Student: How does a small protein grip a site where greasy methionine and valine side chains lie among threonines, histidines and charged arginines, largely on loops? The target is a thioredoxin family protein from Wenzhouxiangella.

Target sequence: MLRKKFPLILILVALTWSCASASDEPEPLDTMTMHVFMSETCPHCRAQKPFLASLDASNPELEILHLEVMTTREHHELLRNMAGLHGVQPGSVPMIFFGGRVWTGDSRQIRREIADHVEDCLNGGCPL

Starting minibinder: DEDGPEYFAFPYIELDPERKVVSVEFYDGGRVEIELKYFESDEYIRIMRRALRERGLSDEEIEQILTTMRRLYDKYRRENQ

The predicted pose of the binder on its target:
């Protein structure tokens, strides 16, 4: 993109023509963030990764943060704070916060609920 | 009563090179530590498993903690060869 031919000249020209555009570069989508608290030693967290990768790929408005909690103090404290805001205690990993809801653990039912809530939030907004 | 499907206290685990320990800090402020010398053999496993069972953790929770402690020690050893 900027590297081939002469990106400097193209950059300058683009600045002078900076209409709103970028029709192929639309304004950034508003994104909703899913916080996935996990550990690298958690078998359920590893098993859940393909599901989360599929969910991410299917939903460009969704941002998934993978937050290791056992060796990263900032993430460990964030889990405490987010759990408190949702009226729960920190639970087993994986623990997922999205759209005002919390899921602890991993199962077919939990994955179905997560996918359904993501669709609800991204299509009609979440009734938080 | 139980809080939802299950409860697991997620400890923060840290290797302190100056004090030569690995520490495990629980959300309730409880703390368990073990000296790095016990990682030269598998002795840390026996010591920590006992301590963590006394806190009421399940075998699955304990194995996750022990594995994390080993990973921290192995990283430290590589960086301080």
């Amino acid at each position: 993109m900027l590297r081939k031919k002469f990106p400097l000249i193209l950059i300058l020209v683009a600045l002078t023509w900076s209409c709103a555009s970028a029709s192929d570069e639309p304004e950034p989508l508003d994104t909703m963030t899913m916080h996935v608290f996990m550990s690298e030693t958690c078998p359920h967290c590893r098993a859940q990764k393909p599901f989360l990768a599929s969910l991410d790929a299917s939903n460009p408005e969704l941002e998934i943060l993978h937050l290791e909690v056992m060796t990263t103090r900032e993430h460990h404290e964030l889990l405490r704070n987010m759990a408190g805001l949702h009226g729960v205690q920190p639970g087993s990993v994986p623990m997922i916060f999205f759209g005002g809801r919390v899921w602890t653990g991993d199962s077919r039912q939990i994955r179905r609920e997560i996918a359904d809530h993501v669709e609800d939030c991204l299509n009609g907004g979440c009734p938080l | 009563d139980e809080d939802g499907p299950e409860y697991f206290a997620f400890p923060y685990i840290e290797l302190d090179p100056e004090r030569k320990v690995v520490s495990v800090e629980f959300y309730d402020g409880g703390r368990v530590e073990i000296e790095l010398k016990y990682f030269e053999s598998d002795e840390y496993i026996r010591i920590m498993r006992r301590a963590l069972r006394e806190r009421g953790l399940s075998d699955e929770e304990i194995e996750q903690i022990l594995t994390t402690m080993r990973r921290l020690y192995d990283k430290y050893r590589r960086e301080n060869q």

Tutor: It has to cover the nonpolar patches while finding partners for polar groups that lose their water. Every structure and outcome here is computed, and none comes from a binding measurement. Each round makes one or more swaps in the best design so far and is judged against it.

Student: The binder's Glu25, on its second strand, forms a salt bridge with target Arg73. Is arginine in place of Glu25 expected to increase affinity?

Tutor: No; a large decrease is expected, and the starting design stays. The variant has no reliably predicted placement. Probably an attraction has become a repulsion between positive charges.

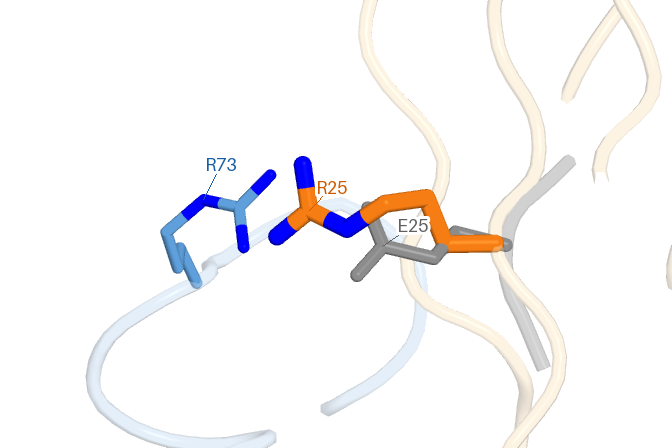
Arginine in place of Glu25, overlaid on the earlier pose near target Arg73, with the old side chain gray, the new one orange and the target blue. Dashes in these pictures mark polar contacts in a single prediction; a bond that most other predictions lack is treated as absent in the text.

Student: Could tyrosine in place of Glu6, with aspartate in place of Pro11, boost predicted binding? In this binder loop, Glu6 has no lasting contact, and Pro11 grazes target Val69, Met70 and His76.

Tutor: No, predicted binding falls sharply, so both are dropped. No dependable complex emerges. Aspartate may put charge beside nonpolar groups, or losing proline may loosen the loop, but either swap could be responsible.

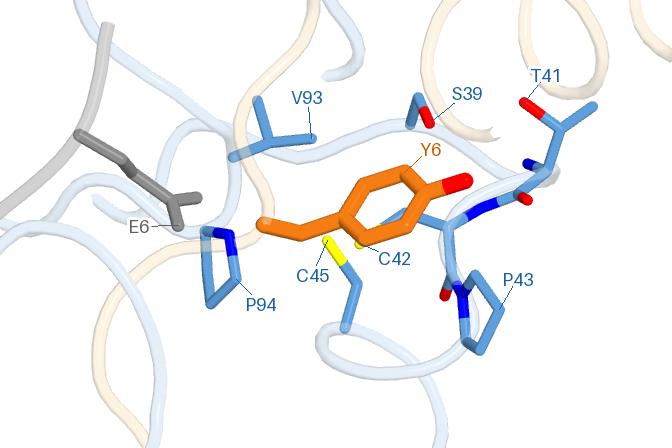
Tyrosine in place of Glu6, overlaid on the earlier pose near target Cys42, Pro43 and Val93.

Student: What is the net effect of serine in place of Ala9 and methionine in place of Gln64? Ala9 has no regular partner, while Gln64, on the binder's third helix, rests against target Thr41.

Tutor: A predicted net gain, and both carry forward. Met64 hydrogen-bonds through its backbone to target Thr41 and lies against Cys42, Pro43 and Met70. Ser9 makes no consistent contact, and binder Tyr27 loses its bond to the target's His76 side chain. Wider nonpolar contact plausibly explains the gain, though methionine isn't tested alone.

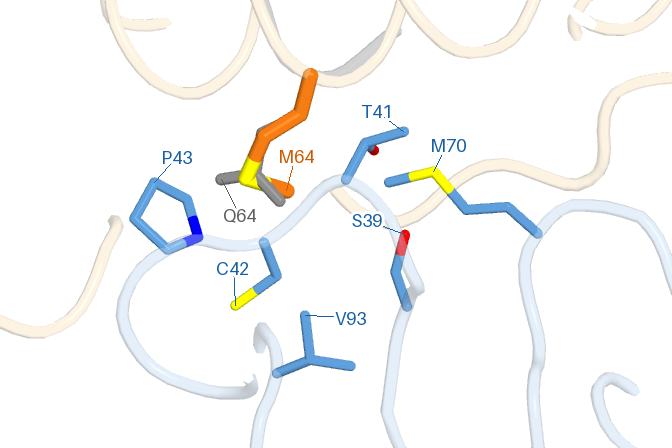
Methionine in place of Gln64, with target Thr41, Cys42, Pro43 and Met70.

Student: Binder Ile13 pairs backbone to backbone with target Met70. Binder Thr68 touches that methionine and now hydrogen-bonds to target Thr41. Are tyrosine in place of Ile13 and valine in place of Thr68 expected to increase affinity?

Tutor: No; a large decrease is expected, and neither is kept. The placement is too uncertain to read contacts. Valine lacks threonine's hydroxyl, and the bulky tyrosine might disturb the backbone pairing.

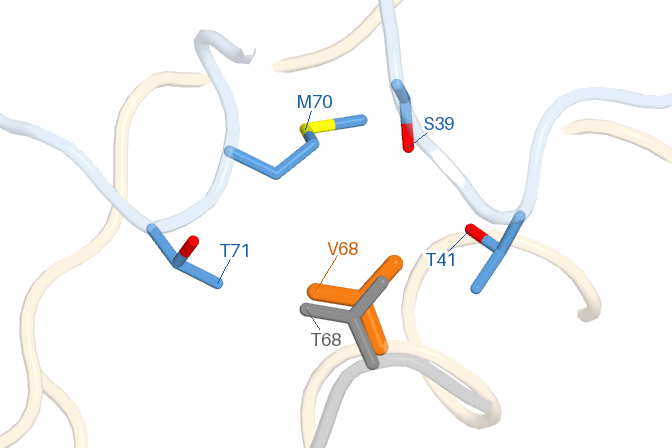
Valine in place of Thr68, with target Thr41, Met70 and Thr71.

Student: Could leucine in place of Phe10 and tyrosine in place of Pro11 boost modelled binding? Phe10 lies against target Val69, Met70 and Val93, its backbone bonded to His76, while Pro11 only brushes the surface.

Tutor: No, they are predicted to reduce it, and the pair is set aside. Leu10 meets target Val69, Met70, His76, Leu79 and Gly91, making a backbone bond to the glycine, and Tyr11 touches Met70. The binder shifts, losing its Glu25 salt bridge and Tyr12's backbone bond to target His76. Those losses may outweigh the gains, though neither swap can be singled out.

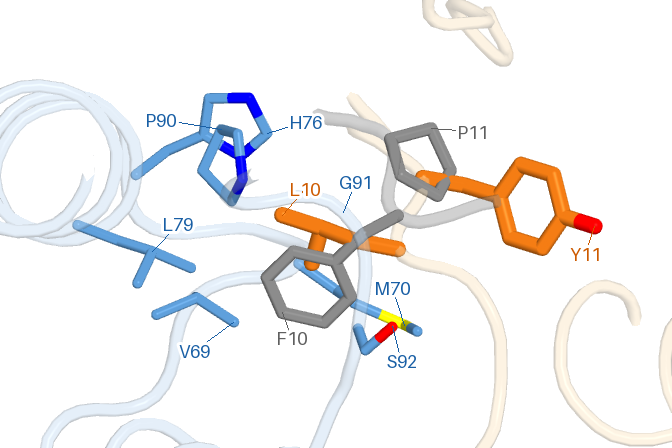
Leucine in place of Phe10 and tyrosine in place of Pro11, with target Met70, His76 and Gly91.

Student: What is the net effect of arginine in place of Phe10 and tryptophan in place of Tyr12? Phe10 covers that nonpolar patch, and Tyr12, on the first strand, lies along target Thr71, Thr72, Arg73 and His76.

Tutor: A large predicted loss, so neither stays. No trustworthy arrangement is found. Burying arginine's charge would probably be costly, and tryptophan may be too broad for its space.

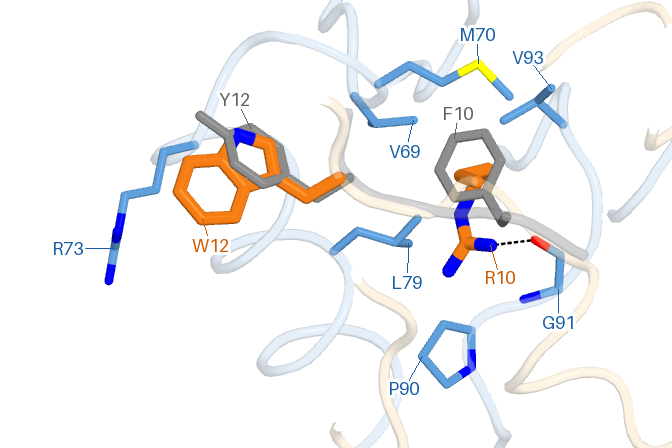
Arginine in place of Phe10 and tryptophan in place of Tyr12, with target Met70, Arg73 and Val93.

Student: Tyr27, in a binder loop, bonds to the backbone of target His76 and touches His76, Arg80 and Pro90. Met64 covers target Cys42, Pro43 and Met70. Are phenylalanine in place of Tyr27 and glutamate in place of Met64 expected to increase affinity?

Tutor: No; a decrease is expected, and both are discarded. Phe27 keeps the ring contacts and adds target Gly91, but cannot make the hydrogen bond. Glu64 bonds to target Thr41 and touches Cys42, leaving Pro43 and Met70. The binder also shifts. The missing hydroxyl and the new charge could each contribute.

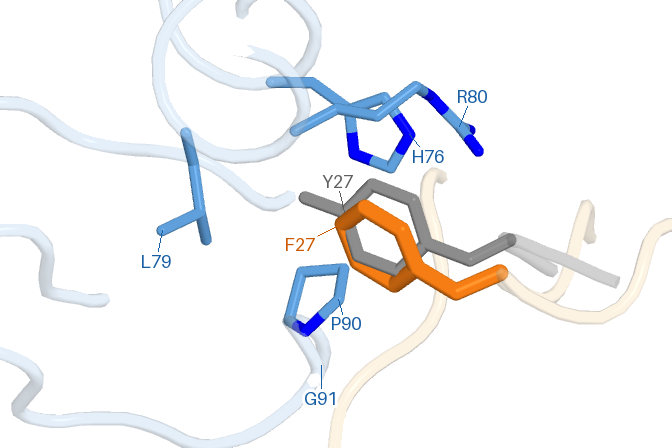
Phenylalanine in place of Tyr27, with target His76, Arg80 and Pro90.

Student: Could glutamine in place of Glu25 and methionine in place of Thr68 boost predicted binding? The old residues supply the salt bridge to target Arg73 and a hydrogen bond to Thr41.

Tutor: No, modelled binding drops steeply, and neither is retained. In a shifted complex, Gln25 has no stable partner, while Met68 touches target Thr41, Met70 and Thr71 without the hydrogen bond. Extra bulk apparently fails to repay the lost polar interactions.

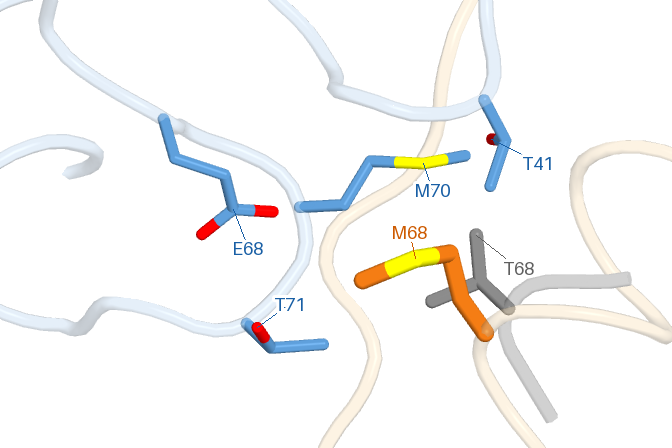
Methionine in place of Thr68, with target Thr41, Met70 and Thr71.

Student: What is the net effect of histidine in place of Tyr27, whose ring spans target His76, Arg80 and Pro90?

Tutor: A computed net loss, so tyrosine stays. His27 touches only target Arg80, and binder Tyr12 loses its backbone bond to target His76. The smaller ring probably cannot cover this surface or reach the backbone as tyrosine's hydroxyl does.

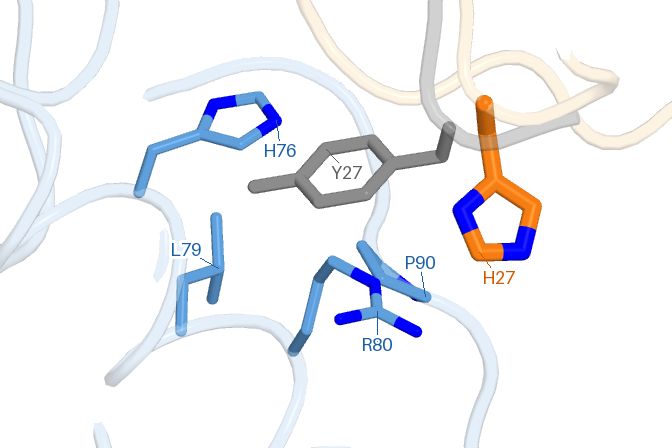
Histidine in place of Tyr27, with target His76, Arg80 and Pro90.

Student: Is glutamine in place of Met64, with lysine in place of Arg71, expected to increase affinity? On the third helix, Met64 meets target Cys42, Pro43 and Met70, and Arg71 leans on Thr41.

Tutor: No; a decrease is expected, and neither carries forward. Gln64 hydrogen-bonds to target Thr41 and the Cys42 backbone, while Lys71 scarcely reaches Glu40 and Thr41. The binder moves, losing its backbone bonds to target His76. This fits a preference for nonpolar contact at position 64, although lysine may share the blame.

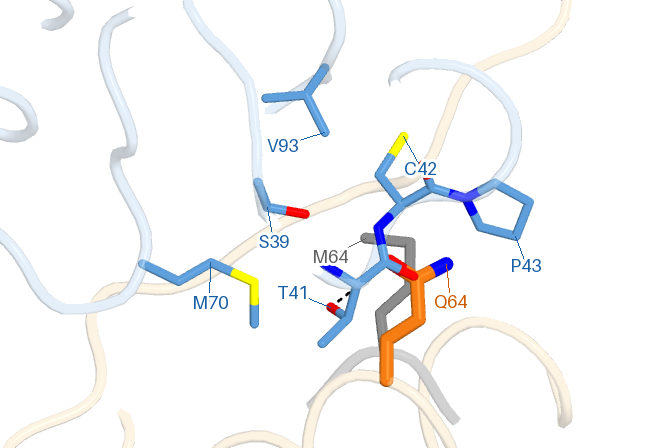
Glutamine in place of Met64, with target Thr41, Cys42 and Met70.

Student: Could arginine in place of Tyr27 boost computed binding? It replaces the ring that meets target His76, Arg80 and Pro90.

Tutor: No, it is predicted to reduce binding, so it is dropped. Arg27 hydrogen-bonds to target Gln89 but gives up tyrosine's contacts, and binder Tyr12 again loses its backbone bond. A flexible, positive side chain seems a poor substitute for a ring beside target Arg80.

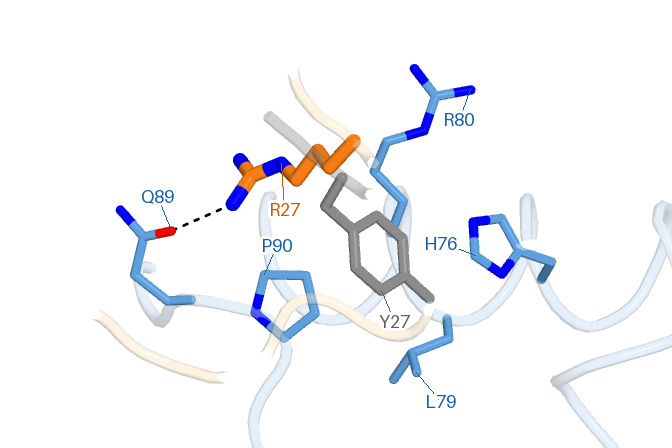
Arginine in place of Tyr27, with target His76, Arg80 and Gln89.

Student: What is the net effect of phenylalanine in place of Tyr12 and alanine in place of Glu14? Tyr12 lines target Thr71, Thr72, Arg73 and His76, and Glu14, on the same strand, forms a salt bridge with Arg73.

Tutor: Essentially no net effect is predicted, so the best design so far stands. Phe12 keeps those neighbors and adds target Met70, though the backbone bond to His76 goes. Ala14 has no steady partner. Tyrosine's hydroxyl and this salt bridge seem dispensable, unless opposing effects cancel.

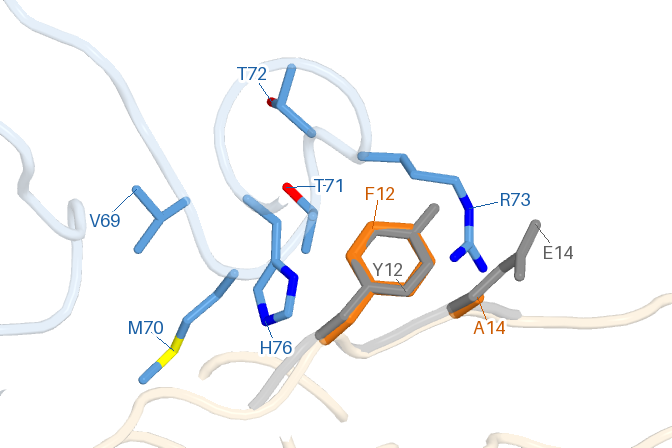
Phenylalanine in place of Tyr12 and alanine in place of Glu14, with target Thr71, Arg73 and His76.

Student: Is isoleucine in place of Thr68 expected to increase affinity? The threonine bonds to target Thr41 and touches Met70.

Tutor: No; a decrease is expected, and threonine remains. Ile68 touches both residues but makes no hydrogen bond, and binder Met64 and Arg71 lose their holds on target Thr41. This lone swap suggests that a small hydroxyl-bearing side chain suits the spot, consistent with the valine and methionine rounds.

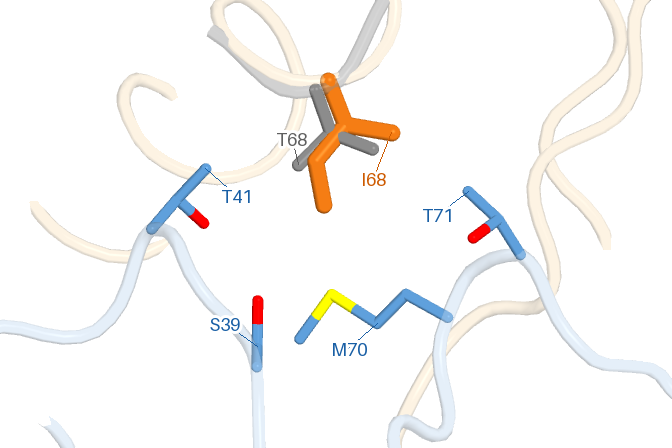
Isoleucine in place of Thr68, with target Thr41 and Met70.

Student: Could leucine in place of Phe8 and tryptophan in place of Phe10 boost predicted binding? Phe8 skims target Pro90, and Phe10 covers Val69, Met70 and Val93.

Tutor: No, they are expected to weaken it, and both are left behind. Leu8 still only skims Pro90. Trp10 keeps the backbone bond to target His76 and trades Val69 for Ser92. The larger ring may fit less well, but such similar contacts explain little.

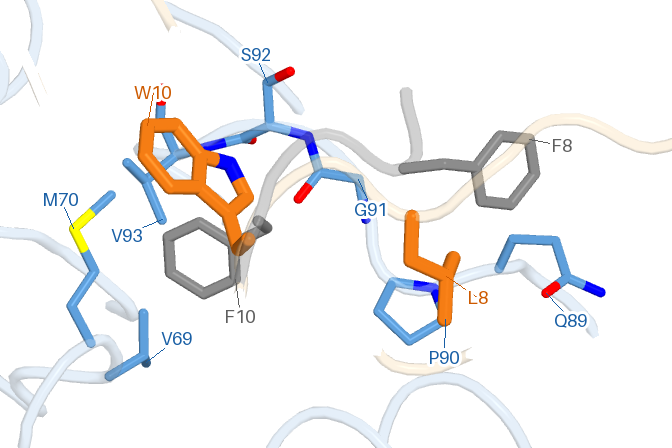
Tryptophan in place of Phe10 and leucine in place of Phe8, with target Met70, Pro90 and Val93.

Student: What is the net effect of valine in place of Asp3, a loop residue without lasting contacts, and tyrosine in place of Phe10 on that same patch?

Tutor: A predicted net loss, so neither is adopted. Val3 finds no partner. Tyr10 keeps the nonpolar contacts and adds target Ser92, but loses the backbone bond to His76. Accommodating its hydroxyl might displace the loop.

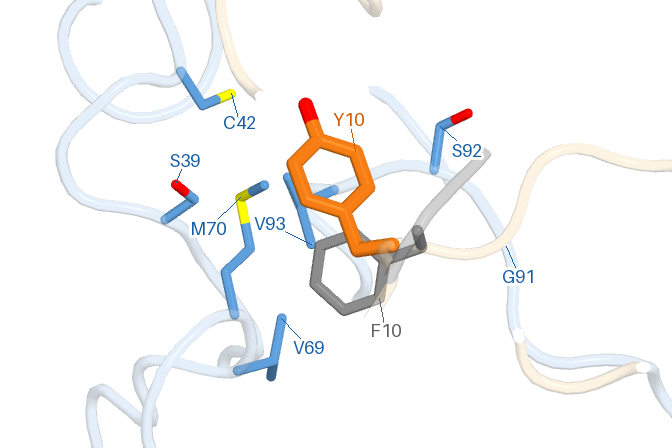
Tyrosine in place of Phe10, with target Val69, Met70, Ser92 and Val93.

Student: Is asparagine in place of Phe8, which hardly reaches target Pro90, expected to increase affinity?

Tutor: Yes, an increase is expected, and the swap joins the best design so far. Asn8 only brushes target Gln89, Pro90 and Gly91, and binder Glu14 loses its salt bridge, so the contacts don't explain the gain. Perhaps a small polar residue suits this loop better than a largely unused ring.

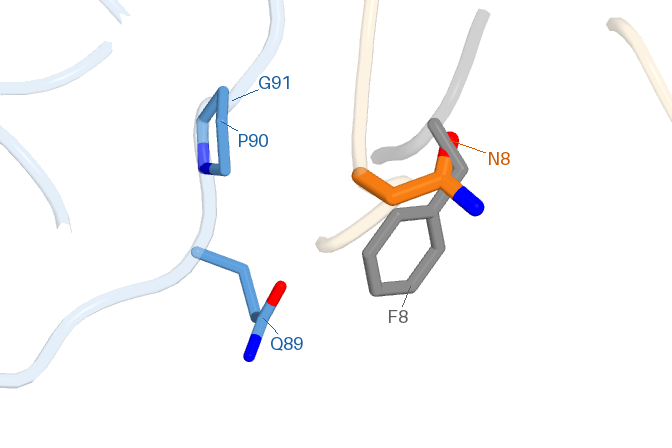
Asparagine in place of Phe8, with target Gln89, Pro90 and Gly91.

Student: Could serine in place of Asp1 and leucine in place of Phe10 boost modelled binding? Asp1 has no stable contact, and Phe10 now rests on target Met70, Ser92 and Val93.

Tutor: Yes, they are predicted to boost it, and both carry forward. Ser1 remains unengaged, while Leu10 touches target Met70 and Val93 and keeps the backbone bond to His76. A compact nonpolar side chain may fit more easily. Leucine's earlier setback could reflect the accompanying Tyr11 or the different loop around it, but neither round isolates leucine.

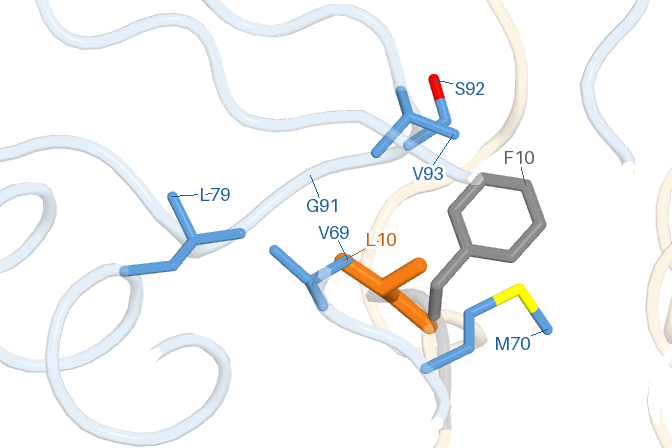
Leucine in place of Phe10, with target Val69, Met70 and Val93.

Student: What is the net effect of tyrosine in place of Leu10 and tyrosine in place of Met64? Leu10 meets target Met70 and Val93, while Met64 touches Cys42 and bonds through its backbone to Thr41.

Tutor: A large predicted loss, and neither is kept. The binder has no convincing placement, so crowding by the rings is only an inference, though tyrosine at position 10 also features in an earlier loss.

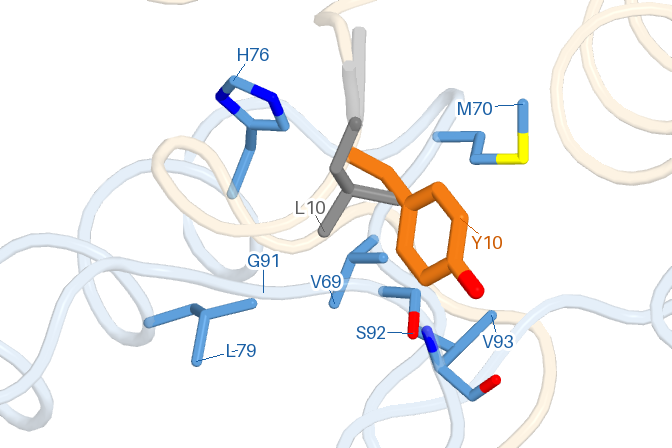
Tyrosine in place of Leu10, overlaid on the earlier pose near target Met70, His76 and Val93.

Student: Which design comes out best overall?

Tutor: The one carrying Ser1, Asn8, Ser9, Leu10 and Met64. It is predicted to bind far better than the start, with a confidently modelled interface.

Its sequence: SEDGPEYNSLPYIELDPERKVVSVEFYDGGRVEIELKYFESDEYIRIMRRALRERGLSDEEIEMILTTMRRLYDKYRRENQ

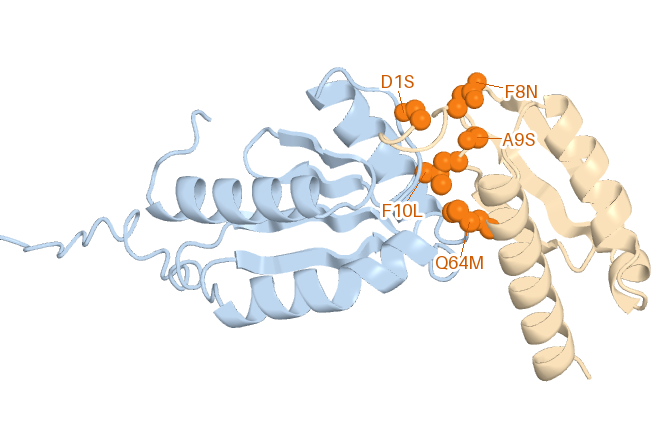
The whole final complex, with the target pale blue, the binder pale orange and the side chains that differ from the start as orange spheres.

Student: What does this target want from a binder?

Tutor: The predictions favor moderately sized nonpolar side chains at binder position 10, against target Met70 and Val93, and position 64, beside target Cys42. Leucine and methionine fare best there, though each arrives with another swap. The predictions also favor an aromatic ring at position 12, tyrosine at 27 to combine ring contact with a hydrogen bond, glutamate at 25 facing target Arg73, and threonine at 68 bonding to target Thr41. At the edge, position 8 does better with asparagine than phenylalanine.

The favored pose keeps backbone bonds from binder positions 10 and 12 to target His76 and from 13 to target Met70, with binder Thr67, Arg71 and Leu72 resting on the target's threonines. The predictions argue against positive charge at 25 or 27 and against losing the hydroxyl at 68. Less certainly, because those swaps come in pairs, they discourage charge, tyrosine or tryptophan at 10, and polar or bulky residues at 64.